# A nanobody against a DUF3850 domain protein

The surface covered in this DUF3850 domain-containing protein from Thomasclavelia is made of β-strands and neighboring loops. One strand offers backbone groups for hydrogen bonding, and beside it lies a patch of leucine and tyrosine side chains, with acidic and basic residues nearby. The binder is a 121-residue nanobody. All structures and effects described here come from a structure prediction model, and no binding was measured.

Target sequence: MVHEKLKMKGRHEIMIKTHELDVTASKFSELLESNYKIIKQNDYEQNDYILFREIETVEEEVSYTSKSQLTQIKQIINDEGIKEGYVLAVLNKI

Starting nanobody: QVQLVESGGGLVQAGGSLRLSCAASGRTDNIDAMGWFRQAPGKEREFVAVVWLDNGNTDYAHSVKGRFTISRDNAKNTVYLQMNSLKPEDTAVYYCAVLVRESPGILYWYWGQGTQVTVSS

Predicted starting complex, target first:
Amino acid sequence: MVHEKLKMKGRHEIMIKTHELDVTASKFSELLESNYKIIKQNDYEQNDYILFREIETVEEEVSYTSKSQLTQIKQIINDEGIKEGYVLAVLNKI
Amino acid sequence: QVQLVESGGGLVQAGGSLRLSCAASGRTDNIDAMGWFRQAPGKEREFVAVVWLDNGNTDYAHSVKGRFTISRDNAKNTVYLQMNSLKPEDTAVYYCAVLVRESPGILYWYWGQGTQVTVSS
Repeated sequence: MVHEKLKMKGRHEIMIKTHELDVTASKFSELLESNYKIIKQNDYEQNDYILFREIETVEEEVSYTSKSQLTQIKQIINDEGIKEGYVLAVLNKI
Repeated sequence: QVQLVESGGGLVQAGGSLRLSCAASGRTDNIDAMGWFRQAPGKEREFVAVVWLDNGNTDYAHSVKGRFTISRDNAKNTVYLQMNSLKPEDTAVYYCAVLVRESPGILYWYWGQGTQVTVSS
């Protein structure tokens, strides 16, 4: 409720949702090379942020590396060429 | 609820310097990052700089890299933006921003009221 009200107040909006996604090193590298990423469907909205955090698995234990990338969603595309349950996110890298 | 108060804006000649400050108060135990955004008239609010509180890493918009430096004090509740070699294109309202973690996977950027920076040629 508060988020939706603040989003509708125009330029004085004081908060915007940021989604956190954990990605493997290879998927993180792909992010750095392009402004598009296929991601699992969720409640993404245009102008929301996604914080991608690189993870690694060592001896069955998952941990965060020091790498992350903040992005802003410019567009979410759901087209018949995209795997069911996924969307194409067009991103602006921060 | 977090509250942000920016200060340090003003009028400066091109080539000059300004230092912005932002104090965060209220609930601050769930802040993952502190930073600055700016908005020029008629333009979208844009990222300027961020410092990540867990490791001290910083990131900058390309347009300000090498000229602006973000830093924070030992109390972790105050962030600064040192702006050097200012250009007329840096004219904007500068917003202090904090990235607040509400729950796993859900964070929000919060912005202050902003402070005006005007760079004259």

Numbering runs sequentially along each chain rather than following an antibody scheme. In the starting model, the binder's CDR3 loop lies along the target strand, with G105, L107 and W109 making backbone hydrogen bonds to target E20, T18 and I16, respectively. Every substitution is in the binder, and each trial is compared with the template, the best design so far.

Trial 1. R101H, G105N and L107D, all in CDR3, are together predicted to be deleterious. In the template, R101 forms a salt bridge with target E20, G105 bonds to that residue's backbone, and L107 rests against target T18 and E20. The variant cannot be placed reliably. Weakening a positive charge while adding a negative one near a glutamate may be responsible.

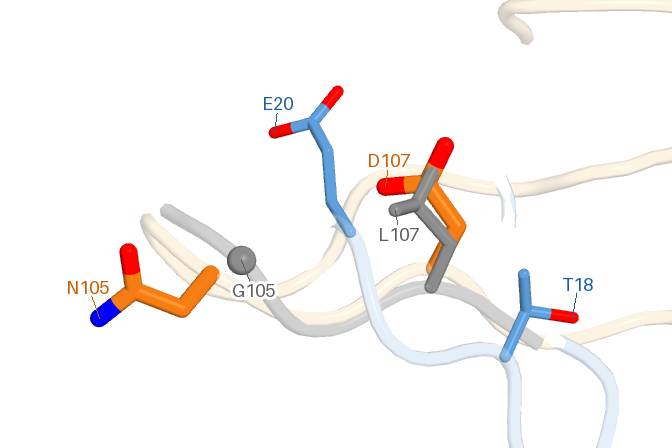
L107D and G105N laid onto the template's pose near target T18 and E20, with old side chains gray, new ones orange and target residues blue. Here and below, any dashes link polar atoms that lie close in one sampled model; the text follows the consensus of the predictions, so the two can differ.

Trial 2. With L99F, G105R and W109L in CDR3, predicted binding is greatly improved. L99 touches only target T18, whereas F99 also reaches the hydrophobic L51 and L70. R105 keeps the backbone bond to target E20 and adds salt bridges to E20 and D22. L109 retains target Y49 but gives up L70 and the backbone bond to I16. The pose shifts, bringing framework F37 against target L70 and I94. Better hydrophobic coverage and charge pairing are both plausible causes, though their shares cannot be separated. This variant becomes the template.

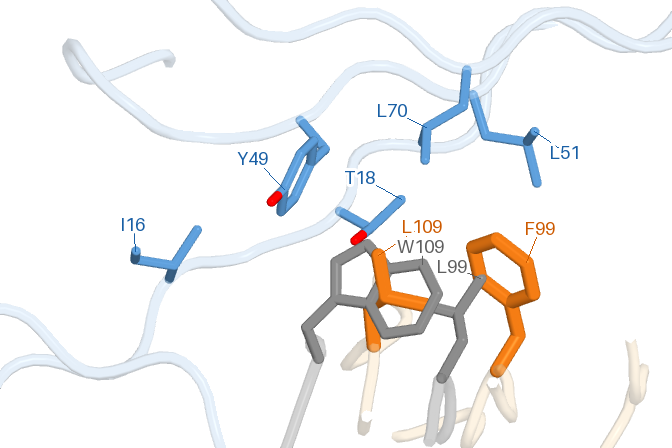
W109L and L99F with target I16, T18, Y49, L51 and L70.

Trial 3. N57Y in CDR2, with L107Q and Y110V in CDR3, is computed to be strongly unfavorable. The template sets N57 against target S66, L107 against T18 and Y110 against H3. The variant has no dependable pose, so crowding by the tyrosine, the polarity of glutamine and the smaller valine all remain possible causes.

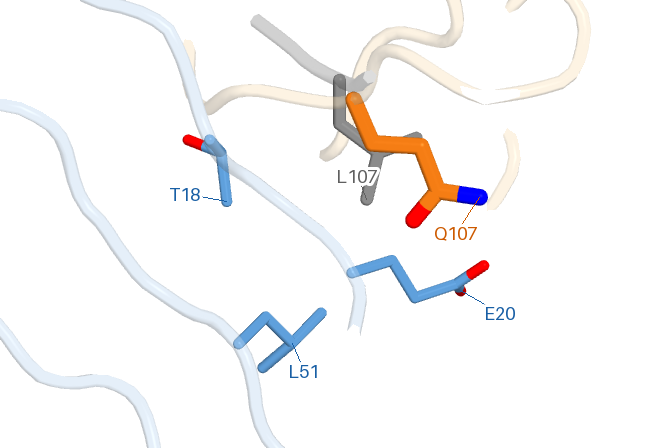
L107Q laid onto the template's pose near target T18, E20 and L51.

Trial 4. P104D, in CDR3, is predicted to be beneficial. Proline and aspartate both merely graze target E20, so the contacts do not explain the gain. Removing proline's backbone constraint may let the loop settle more comfortably. D104 is carried forward.

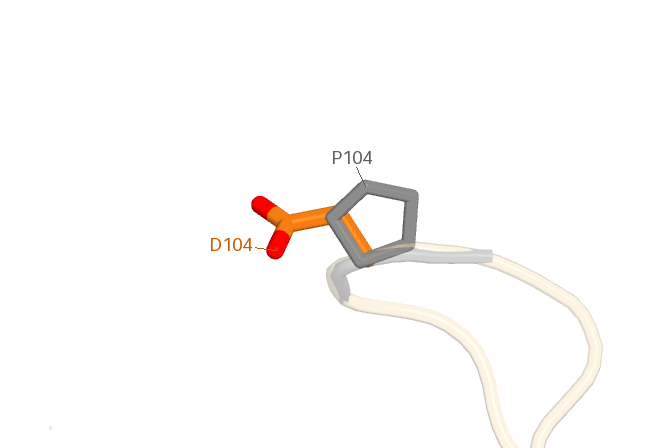
P104D, with no target residue close enough to be drawn.

Trial 5. W52G in CDR2 and F99V in CDR3 are expected to hurt badly. The template's W52 lies against target L51 and R53, while F99 covers T18, L51 and L70. The model finds no convincing placement for the variant, probably because removing both rings leaves the hydrophobic patch poorly covered.

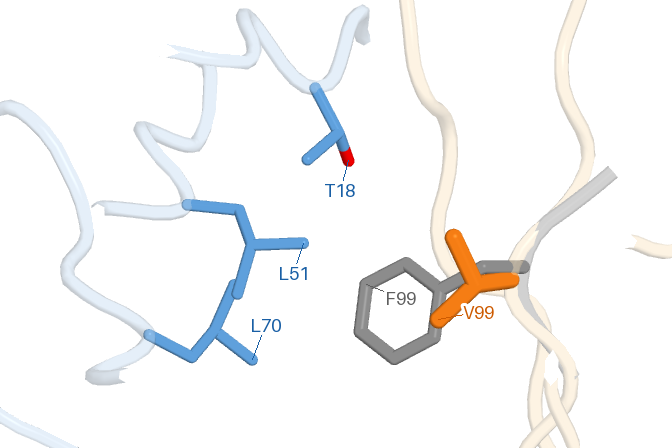
F99V laid onto the template's pose near target T18, L51 and L70.

Trial 6. Predicted binding is sharply reduced by I106L with L109W. In the template, I106 contacts target K17 and H19, and L109 contacts Y49; the variant's position is uncertain. Tryptophan occupies position 109 in the starting design, so it can fit, but it may compete for space now that F99 reaches target L70.

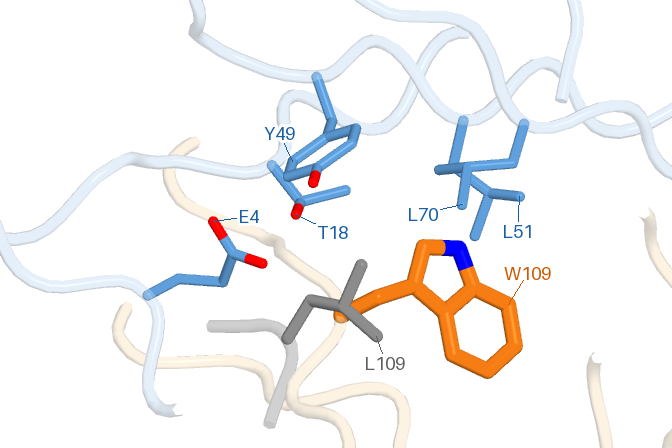
L109W laid onto the template's pose near target T18, Y49, L51 and L70.

Trial 7. F99P alone is predicted to be highly deleterious. The ring that spans target T18, L51 and L70 is gone, and no reliable pose remains. This shows that position 99 matters in the model, though proline may act both by shrinking the side chain and by distorting the base of CDR3.

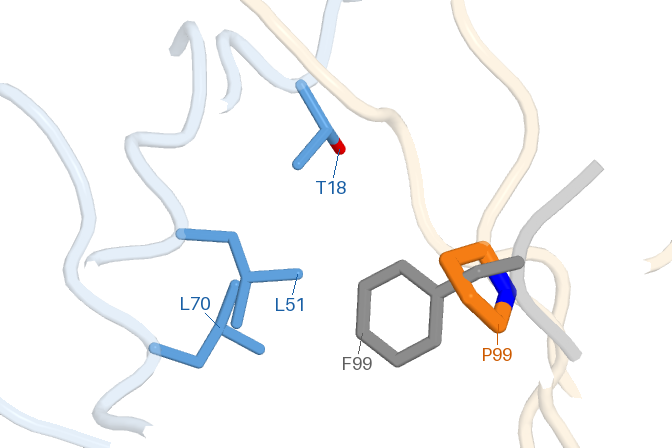
F99P laid onto the template's pose near target T18, L51 and L70.

Trial 8. The combination of W52Y, F99N and L109V is computed to be very unfavorable. In the template, W52 and F99 share target L51, and L109 meets Y49. All three side chains shrink, and the one at 99 turns polar. Poorer burial of the target's hydrophobic surface could explain why the pose becomes uncertain.

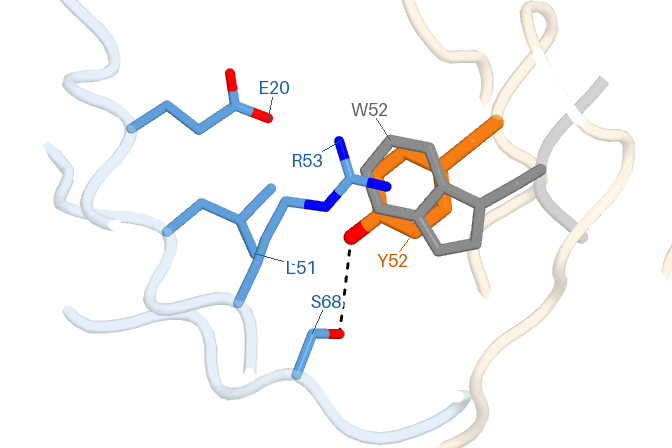
W52Y with target E20, L51, R53 and S68.

Trial 9. R105I with Y108N is expected to hurt severely. Isoleucine cannot reproduce the salt bridges from R105 to target E20 and D22, and asparagine offers much less surface than Y108, which lies across target M15, I16 and K17. Either loss might explain the absence of a well-defined complex.

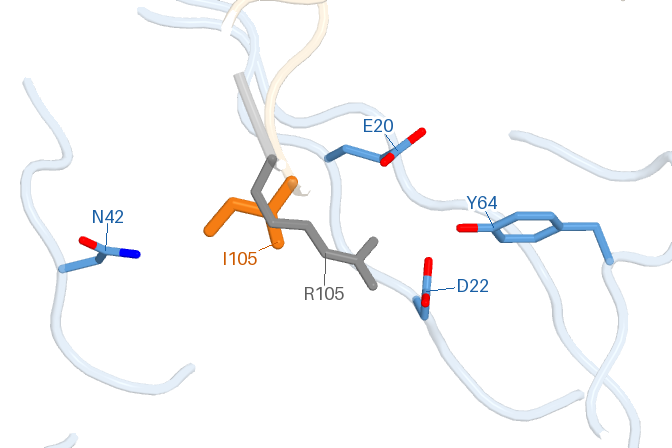
R105I laid onto the template's pose near target E20, D22 and Y64.

Trial 10. For F99I, L107F and Y108M, predicted binding is greatly reduced. The template uses F99 on the hydrophobic patch, L107 on target T18 and Y108 on target M15 through K17. All the replacements are hydrophobic, yet the variant has no trustworthy pose, suggesting that shape matters as well as hydrophobicity.

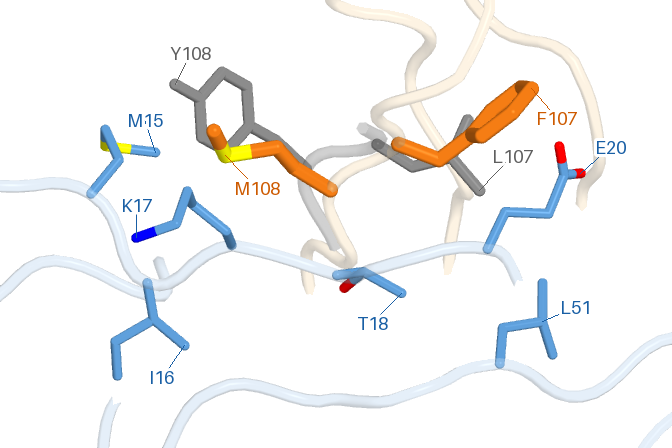
Y108M and L107F laid onto the template's pose near target M15, I16, K17, T18 and E20.

Trial 11. R105G and I106T are together predicted to be strongly deleterious. Glycine removes the charge that pairs with target E20 and D22, while threonine puts a smaller, more polar group where I106 meets target K17 and H19. The model cannot settle on a placement. Since the starting design has a pose with G105, glycine's effect may depend on the surrounding sequence.

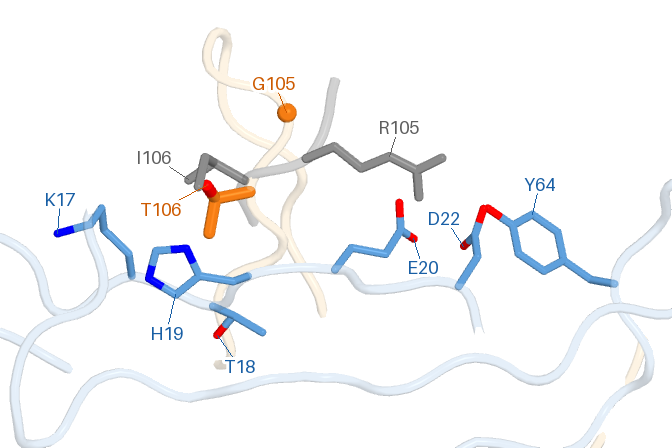
R105G and I106T laid onto the template's pose near target K17, H19, E20 and D22.

Trial 12. D104L with L107G is computed to be markedly unfavorable. Position 104 still only brushes target E20. G107 preserves the backbone bond to target T18 but loses leucine's side-chain contact with it. Elsewhere, R105 no longer nestles against target E20, and framework W111 loses a hydrogen bond to target E4. The backbone bond may need side-chain support, although D104L could also contribute.

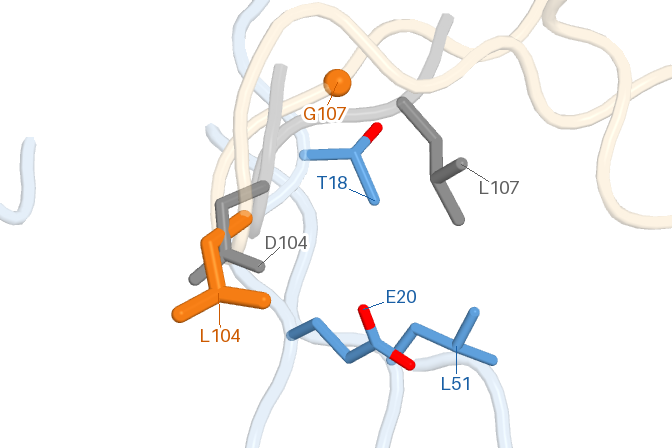
L107G and D104L with target T18, E20 and L51.

Trial 13. R101V with L107I is expected to hurt considerably. In the template, R101 pairs with target E20 despite the like charge of target R53 nearby, and L107 holds T18. The variant adopts a different pose in which neither new residue touches the target consistently. The lost charge or isoleucine's branching close to the backbone could be the cause.

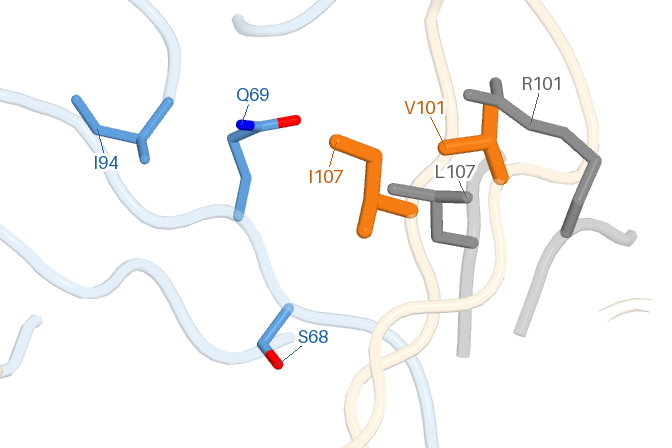
L107I and R101V, with the old binder laid onto the new pose, near target S68, Q69 and I94.

Trial 14. I106T alone is predicted to be neutral. Threonine keeps the contact with target K17 and loses H19, while framework W111 gains a hydrogen bond to target Y49. Threonine branches as isoleucine does, which may suffice here. By inference, the loss in trial 11 comes mainly from R105G or from the combination. The template keeps I106.

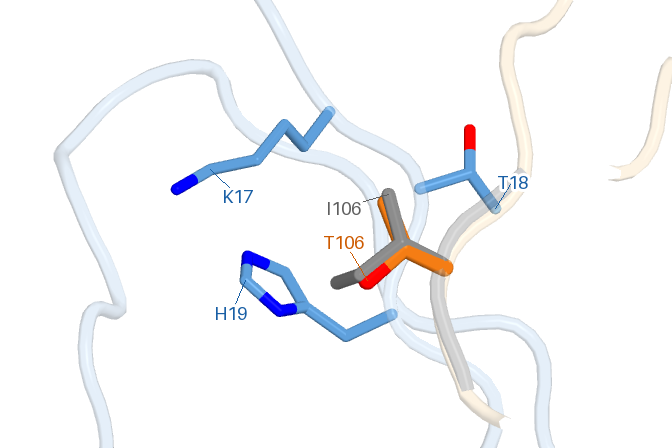
I106T with target K17, T18 and H19.

Trial 15. Predicted binding is much reduced with I106D, L107I and Y110L. The template residues contact target K17 and H19, T18, and H3, respectively, and the variant cannot be positioned with any certainty. Aspartate might seem a good partner for target K17, but any such attraction appears insufficient. L107I recurs from trial 13, making it a suspect without isolating it.

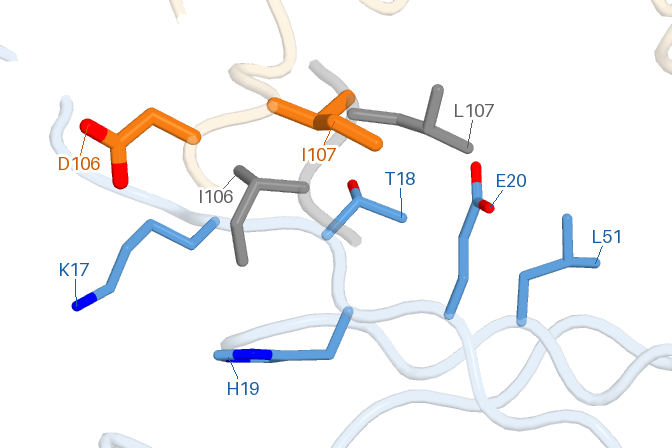
L107I and I106D laid onto the template's pose near target K17, T18, H19 and E20.

Trial 16. D29S and D32A, in CDR1, are computed to be favorable. Neither position makes lasting contact with the target before or after, but D54 in CDR2 gains a salt bridge to target R53. The effect appears indirect, perhaps through loop rearrangement or the binder's reduced negative charge. Both substitutions enter the template.

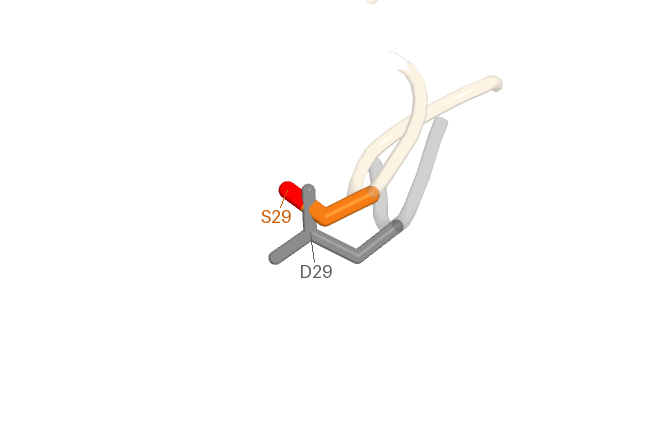
D29S, with no target residue close enough to be drawn.

Trial 17. D59G in CDR2 with L109F in CDR3 is predicted to be deleterious. G59 keeps only a faint contact with target S66, against which D59 rests. F109 retains the contacts that L109 makes with target Y49 and L70 in this template, and adds both contact and a backbone bond with I16. However, binder Y108 loses target I16, and W111 loses L70. The larger ring may simply displace its neighbors, or the cost may lie with glycine.

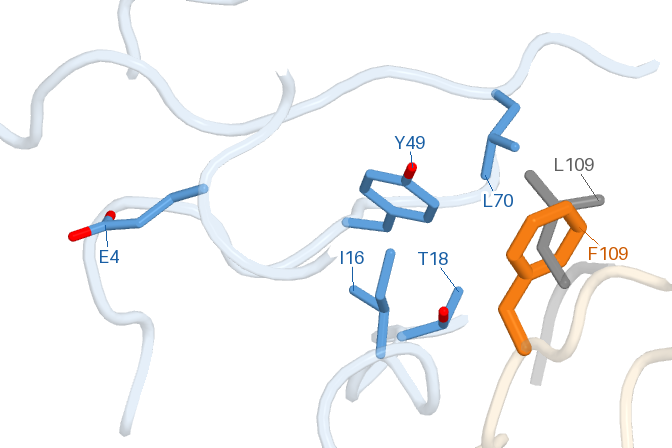
L109F with target I16, T18, Y49 and L70.

Trial 18. R101G with L109F is computed to be strongly unfavorable. Glycine removes the salt bridge to target E20, phenylalanine enlarges the side chain facing Y49 and L70, and no credible pose emerges. Because F109 is compatible with a pose in trial 17, losing R101 is the likelier cause.

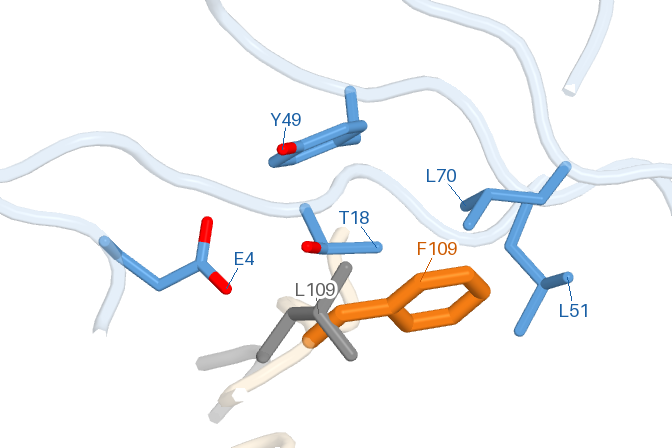
L109F laid onto the template's pose near target T18, Y49, L51 and L70.

The best design overall is the variant from trial 16, carrying D29S, D32A, L99F, P104D, G105R and W109L. Its interface is modelled with confidence, and its predicted binding is greatly improved over the start.

Final nanobody: QVQLVESGGGLVQAGGSLRLSCAASGRTSNIAAMGWFRQAPGKEREFVAVVWLDNGNTDYAHSVKGRFTISRDNAKNTVYLQMNSLKPEDTAVYYCAVFVRESDRILYLYWGQGTQVTVSS

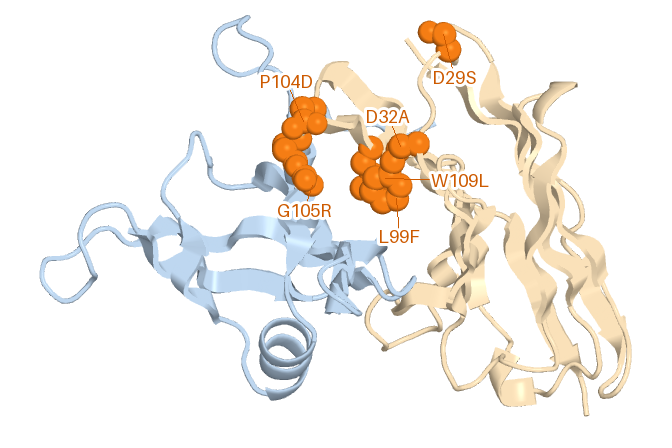
The whole final complex, with the target pale blue, the binder pale orange and side chains that differ from the start as orange spheres.

The predictions favor a binder whose CDR3 pairs with the target strand, with backbone bonds from 105 to target E20 and from 107 to T18. They favor arginines at 101 and 105 facing the target's acidic E20 and D22, leucine at 107, and tyrosine at 108 over target M15 through K17. The hydrophobic patch around target Y49, L51 and L70 is best covered by F99 and W52, with a moderately sized leucine at 109. Framework F37 and W111 extend that coverage, and binder D54 pairs with target R53.

Away from the main contacts, the predictions prefer aspartate to proline at 104 and uncharged residues at 29 and 32, while 106 accepts isoleucine or threonine. They disfavor proline at 99 and variants that remove either arginine, shrink the aromatic side chains, replace L107 or enlarge L109. Most of those substitutions appear only in combination, so the evidence against any one of them is less certain.